Biochemist: The target is regulatory protein RecX from Bacteroidota: MYKKALTPEQALQKLRHYCAYQERSHQEVREKLFQLGCPSRIHDELISALIQDDYLNEERFANAYAGGKWRAKHWGRIRIKLELQQRKVSAYCIRKALEQIDEEDYQKVLEAQAVKKYESLKQYQYIIRKKKTIDYLVGRGFEPTLVRSIVSKL

The starting binder is: DDDDDYDEDSLPFLYYSFRRRLRRLRGDDDDDDDDFDDDLDRFMRRFFSPRTTRRIRRAYRRFAAQ

In silico complex, binder last:
């Protein structure tokens, strides 16, 4: 049983709905095009049309992604950056997205997580408690130098 | 292939990320043994070049020694 191939116009309409539902990276749109069975030679044309009509905007995607992961999961900026890099987001868009995270809020949340983790480790000796607290925070994607500075005050 | 240059600040995070993944796969909490370090190196090499794996491990050792 053969599936009918979508015309470029039919594919474009499906992609418009896909992008309207939520912000998409360029990589997500390319993956959707493969799932729809579109020949690779028309992918750039369809992506360009989405960009021209403002259905697809990588800066909006990066901003929504970074803000969402920060607010919902409190991921550190290194983790957010690496996840955006894996999604082929440009260095410019990544930088802009990370800048929207308020630095004072970022440090307050990091300090609170450092204290909470440190207090949960009272069974360990001081040096080991600090090491485990550093490991935890770096593992969540917070900057190593900033983490070490904050944990040094505990 | 995705053997991109990673920022030096990212390398300790990558180490901890893959260490955590390997612990889940092995089903134990002890990562002090010699077999774990060898397993972690082999595990990371499935995702990174030998050069990048060495960079990640060196950055972790340097960070952990402070």
């Amino acid at each position: 049983m053969y599936k009918k191939a979508l015309t470029p116009e039919q594919a474009l309409q499906k992609l418009r709905h896909y992008c309207a539902y939520q912000e998409r990276s360029h990589q997500e749109v390319r993956e959707k095009l493969f799932q729809l069975g579109c020949p690779s030679r028309i992918h750039d044309e369809l992506i360009s049309a989405l960009i021209q009509d403002d259905y697809l905007n990588e800066e909006r995607f990066a901003n929504a992604y970074a803000g969402g992961k920060w607010r919902a999961k409190h991921w550190g900026r290194i983790r957010i950056k690496l996840e955006l890099q894996q999604r082929k987001v440009s260095a410019y868009c990544i930088r802009k997205a990370l800048e929207q995270i308020d630095e004072e809020d970022y440090q307050k949340v990091l300090e609170a997580q450092a204290v909470k983790k440190y207090e949960s480790l009272k069974q360990y000796q001081y040096i080991i408690r600090k090491k485990k607290t550093i490991d935890y925070l770096v593992g969540r994607g917070f900057e190593p130098t900033l983490v070490r500075s904050i944990v040094s005050k505990l | 292939d995705d053997d991109d240059d990673y920022d030096e600040d990212s390398l300790p995070f990558l180490y901890y990320s893959f260490r955590r993944r390997l612990r889940r796969l092995r089903g134990d909490d002890d990562d002090d043994d010699d077999d774990f370090d060898d397993d972690l190196d082999r595990f990371m090499r499935r995702f990174f070049s030998p050069r990048t794996t060495r960079r990640i491990r060196r950055a972790y050792r340097r960070f952990a020694a402070q």

Structural biologist: All structures and binding outcomes here are computed predictions, not measurements.

Biochemist: What does the binder's Phe63→Glu do in the first trial?

Structural biologist: It is computed to be unfavorable. Phe63, in helix 3, packs against the target's Ile134, Val138, Pro144 and Arg148, and its backbone hydrogen-bonds to Arg148. The variant cannot be placed reliably, perhaps because a carboxylate suits this largely nonpolar patch poorly.

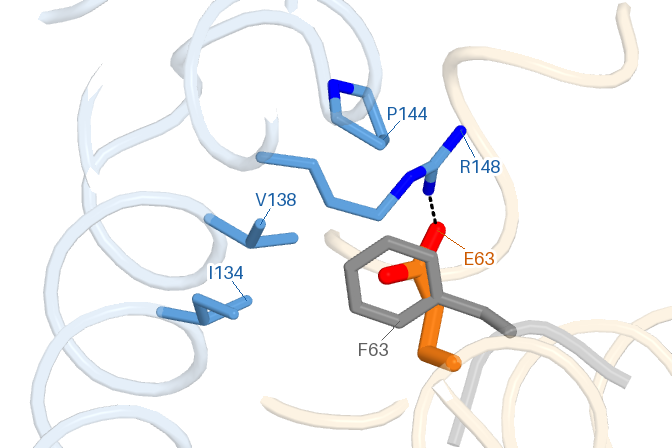
Phe63→Glu, with the old side chain gray, the new one orange, and the target's Ile134, Val138, Pro144 and Arg148 blue. These views use one predicted model apiece and draw its polar contacts as dashes; the description keeps to bonds found in a majority of the models.

Biochemist: And Tyr16→Arg, in helix 1?

Structural biologist: The modelled interface deteriorates. Tyr16 hydrogen-bonds to the target's Asp135 and lies against it and Val138. Arginine could in principle pair with the aspartate, but no dependable pose emerges, suggesting that the ring's packing matters.

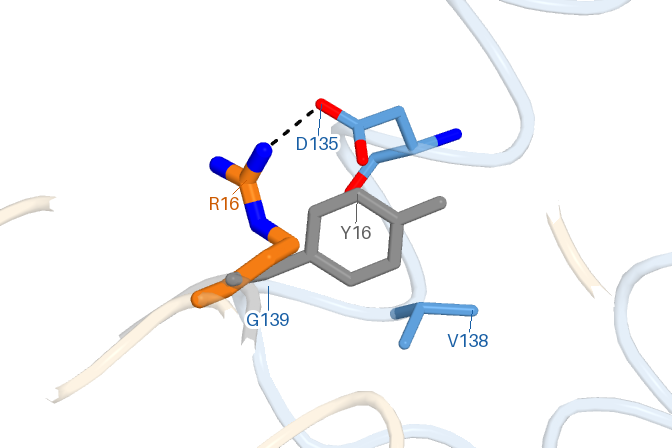
Tyr16→Arg beside the target's Asp135, Val138 and Gly139.

Biochemist: What about Tyr16→Phe with Tyr60→Ile?

Structural biologist: The pair comes out behind in the prediction, with an uncertain pose. Phenylalanine keeps the ring but lacks the hydroxyl for bonding to Asp135, while Tyr60, in helix 3, only grazes the target's Lys131. Either substitution could be responsible.

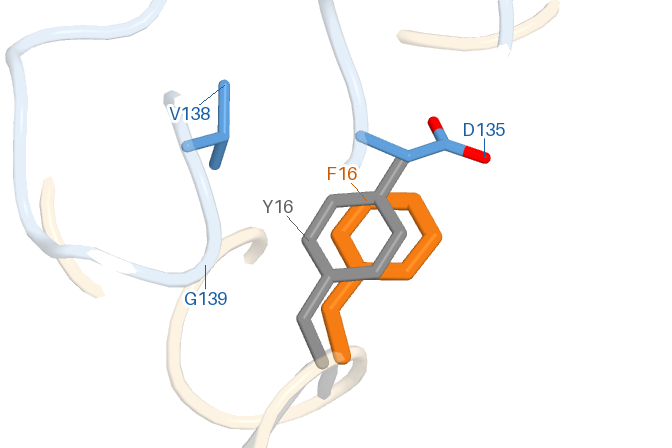
Tyr16→Phe laid onto the earlier pose, near the target's Asp135 and Val138.

Biochemist: How does Asp9→Glu fare?

Structural biologist: Computed binding goes up, and this becomes the reference. Asp9, in helix 1, just brushes the target's Ile78 and Pro144, whereas glutamate packs against both and Glu143. The charge is unchanged, so the extra methylene's reach probably helps.

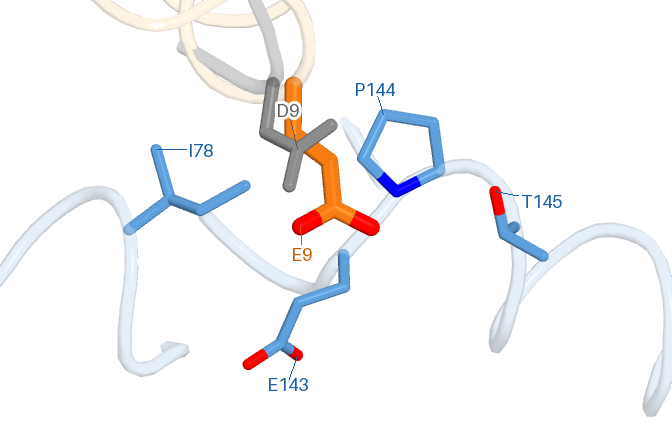
Asp9→Glu with the target's Ile78, Glu143, Pro144 and Thr145.

Biochemist: Then Glu9→Tyr together with Gln66→Arg?

Structural biologist: The modelled interface deteriorates sharply, leaving no trustworthy pose. Tyrosine puts a bulky ring where Glu9 fitted. Gln66, at the binder's end, hydrogen-bonds to the target's Arg148, which another arginine might repel. Their effects cannot be separated.

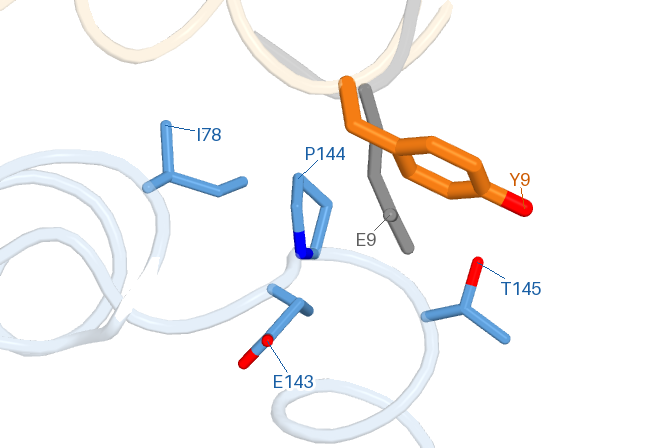
Glu9→Tyr near the target's Ile78, Glu143 and Pro144.

Biochemist: What happens with Arg20→Lys?

Structural biologist: Computed binding is essentially unchanged, so the reference stays. Arg20, in helix 1, sits near the target's similarly charged Arg79, while lysine makes no lasting contact. That proximity apparently costs little.

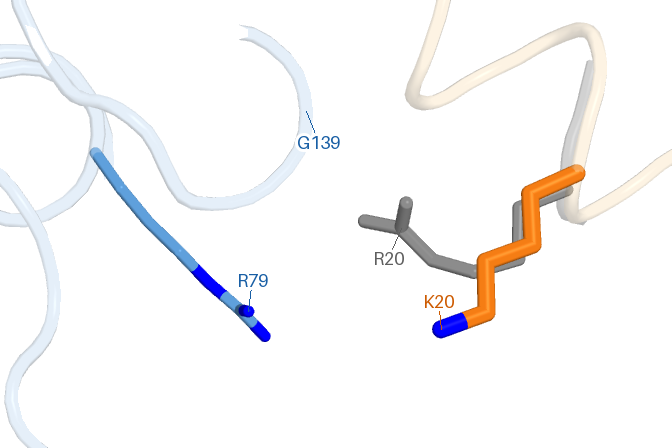
Arg20→Lys with the target's Arg79 and Gly139.

Biochemist: And Leu14→Val?

Structural biologist: That is computed to be unfavorable. Leu14, in helix 1, rests against the target's Leu82. The variant's placement is uncertain, but valine is shorter and less suited to helices, and either could weaken this hydrophobic contact.

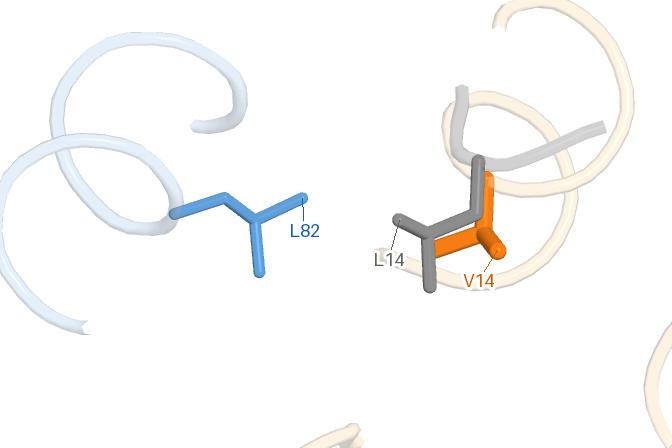
Leu14→Val opposite the target's Leu82.

Biochemist: Suppose Asp7→Leu is combined with Leu14→Met?

Structural biologist: Computed binding goes down steeply, with no reliable pose. Leucine cannot form the salt bridge that Asp7, in a loop, makes with the target's Lys81. Methionine may also fit Leu82 less well, though neither substitution is tested alone.

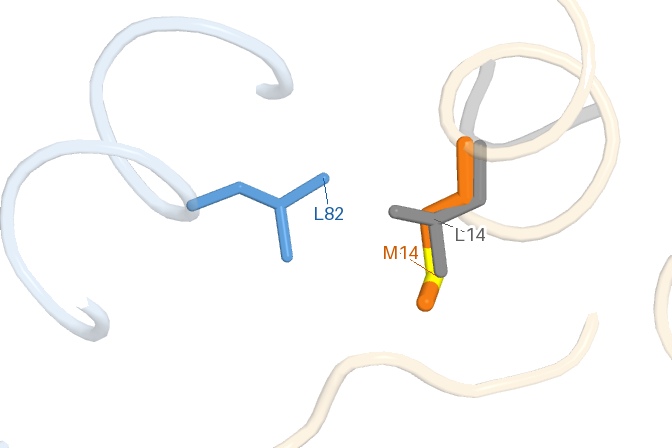
Leu14→Met opposite the target's Leu82.

Biochemist: What does Phe13→Arg give?

Structural biologist: It comes out far behind in the prediction. Phe13, in helix 1, nestles among the target's Ile78, Arg79, Leu82, Gly139 and Gly141. The variant finds no convincing pose, plausibly because it trades a flat hydrophobic ring for a positive charge beside Arg79.

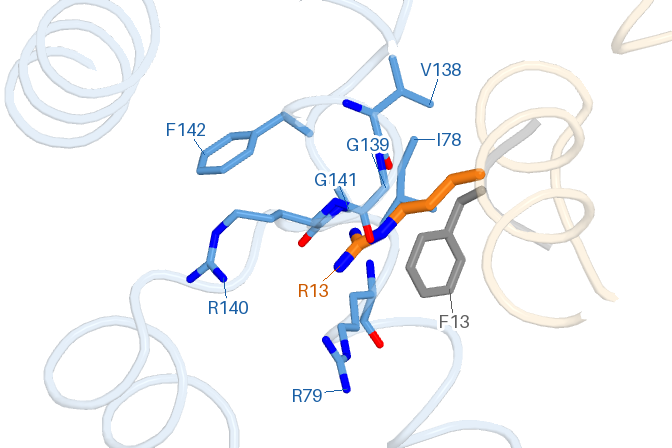
Phe13→Arg laid onto the earlier pose, among the target's Ile78, Arg79, Gly139 and Gly141.

Biochemist: How about Glu9→Leu with Ser10→Val?

Structural biologist: Together they are computed to be strongly unfavorable. Glu9 packs against the target's Ile78, Glu143 and Pro144, and Ser10 against Leu82. Added hydrophobicity might seem suitable, but branched side chains may crowd these spots. With the pose unresolved, neither can be singled out.

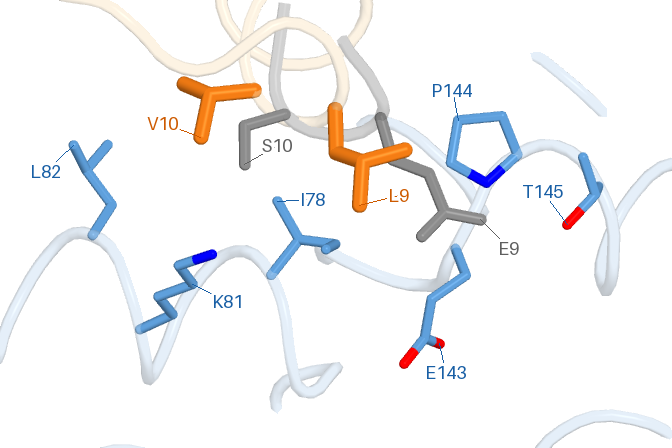
Glu9→Leu and Ser10→Val near the target's Ile78, Leu82, Glu143 and Pro144.

Biochemist: And Pro12→Ile?

Structural biologist: The modelled interface improves greatly, making this the reference. Both residues pack against the target's Pro144, so the contacts alone don't explain the gain. Isoleucine may offer more nonpolar surface, and it restores a backbone NH that could steady helix 1.

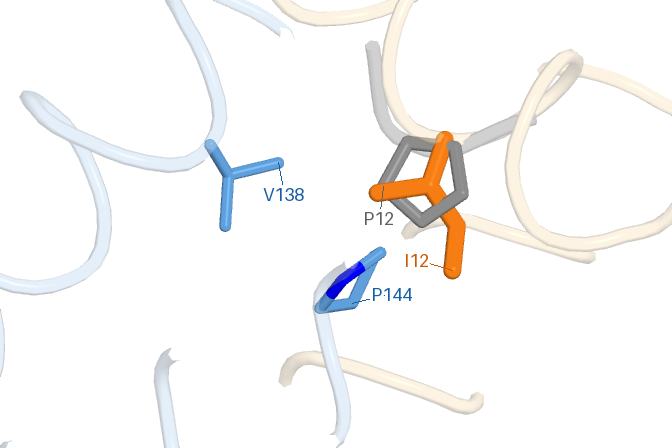
Pro12→Ile beside the target's Val138 and Pro144.

Biochemist: What comes of Phe13→Tyr with Arg19→Ala?

Structural biologist: The pair comes out ahead in the prediction, and both carry into the new reference. Tyr13 keeps phenylalanine's contacts. Ala19 gives up the salt bridge to the target's Asp135, but the binder's Arg23 now forms one, while Tyr16 loses its hydrogen bond there. Neither substitution can be credited individually.

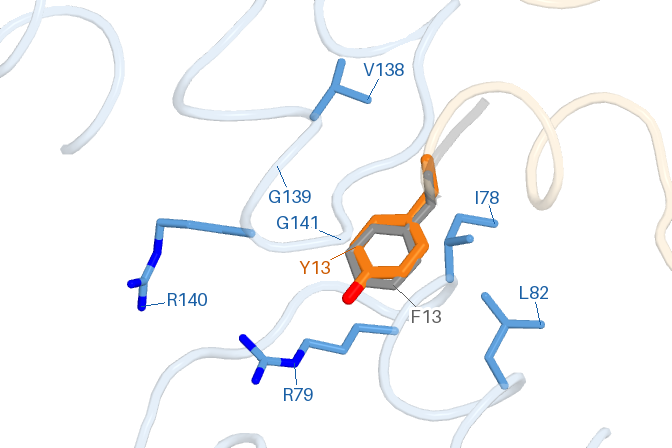
Phe13→Tyr among the target's Ile78, Arg79, Leu82, Gly139 and Gly141.

Biochemist: What about Ile12→Gly?

Structural biologist: Computed binding goes down a long way. Glycine loses the packing on the target's Pro144 and merely skims Val138, and Arg23's bridge to Asp135 disappears too. Lost bulk and a floppier helix could both contribute.

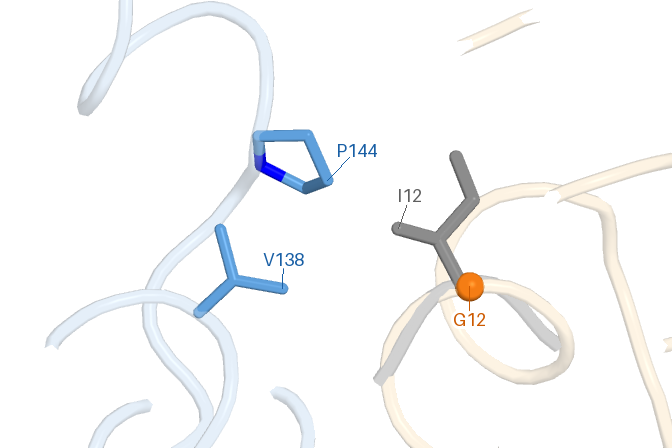
Ile12→Gly beside the target's Val138 and Pro144.

Biochemist: And Glu9→Arg alongside Arg23→His?

Structural biologist: The modelled interface deteriorates markedly. Position 9 loses its packing on the target's Glu143 and Pro144, and position 23 its salt bridge to Asp135; histidine is shorter and mostly neutral. The binder shifts, and Gln66 no longer bonds to Arg148. Either substitution might drive this.

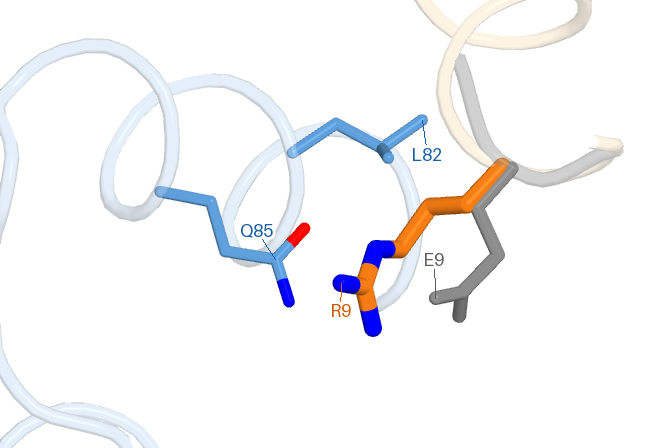
Glu9→Arg, with the old binder laid onto the new pose, near the target's Leu82 and Gln85.

Biochemist: How does Phe63→Ser turn out?

Structural biologist: It is computed to be very unfavorable. Serine hydrogen-bonds to the target's Arg148, but the ring's packing on Ile134, Pro144 and Arg148 is gone, as is Arg23's salt bridge. New hydrogen bonds from Tyr13 to Arg79 and Tyr16 to Asp135 don't compensate. As with glutamate, the patch seems to need nonpolar bulk.

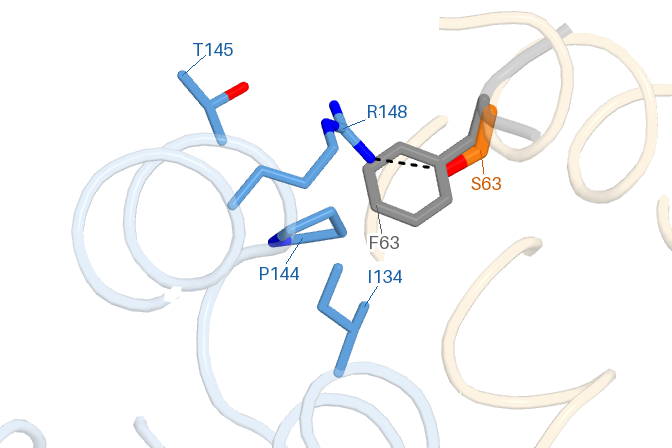
Phe63→Ser with the target's Ile134, Pro144, Thr145 and Arg148.

Biochemist: And Pro50→Ala?

Structural biologist: The prediction is about level, so the reference stands. Neither residue at this helix 3 position makes steady contact with the target, which probably explains the indifference.

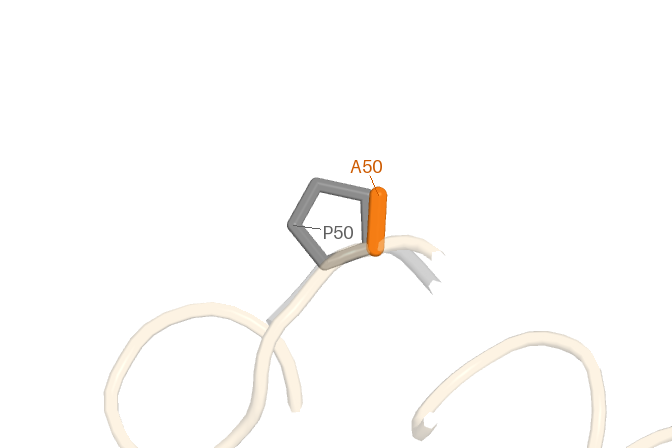
Pro50→Ala, with no target residue near enough to draw.

Biochemist: Which design is best overall?

Structural biologist: The one carrying Asp9→Glu, Pro12→Ile, Phe13→Tyr and Arg19→Ala, which comes out far ahead of the start, with a confidently predicted interface: DDDDDYDEESLIYLYYSFARRLRRLRGDDDDDDDDFDDDLDRFMRRFFSPRTTRRIRRAYRRFAAQ

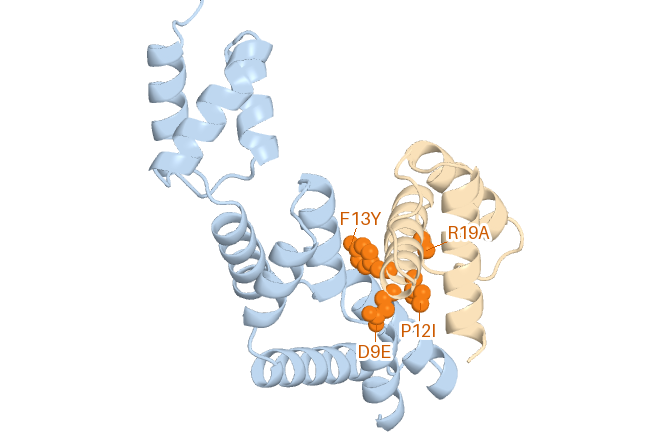
The final complex, with the target pale blue, the binder pale orange and the substituted side chains as orange spheres.

Biochemist: So what does this target want from a binder?

Structural biologist: The predictions favor close packing from helix 1, supported by the end of helix 3. They favor aromatic rings at binder position 13, against the target's Ile78, Arg79, Leu82, Gly139 and Gly141; at 16, against Asp135 and Val138; and at 63, against Ile134, Pro144 and Arg148. Isoleucine at 12 and glutamate at 9 suit the surface around Pro144, and leucine at 14 suits Leu82.

The best model also pairs the binder's Asp7 with the target's Lys81, Arg23 with Asp135, and Gln66 with Arg148, though none of these is tested by a lone substitution. The predictions disfavor arginine at 13 or 16, glutamate or serine at 63, glycine at 12 and valine at 14. Extra hydrogen bonds appear to be a poor exchange for lost packing.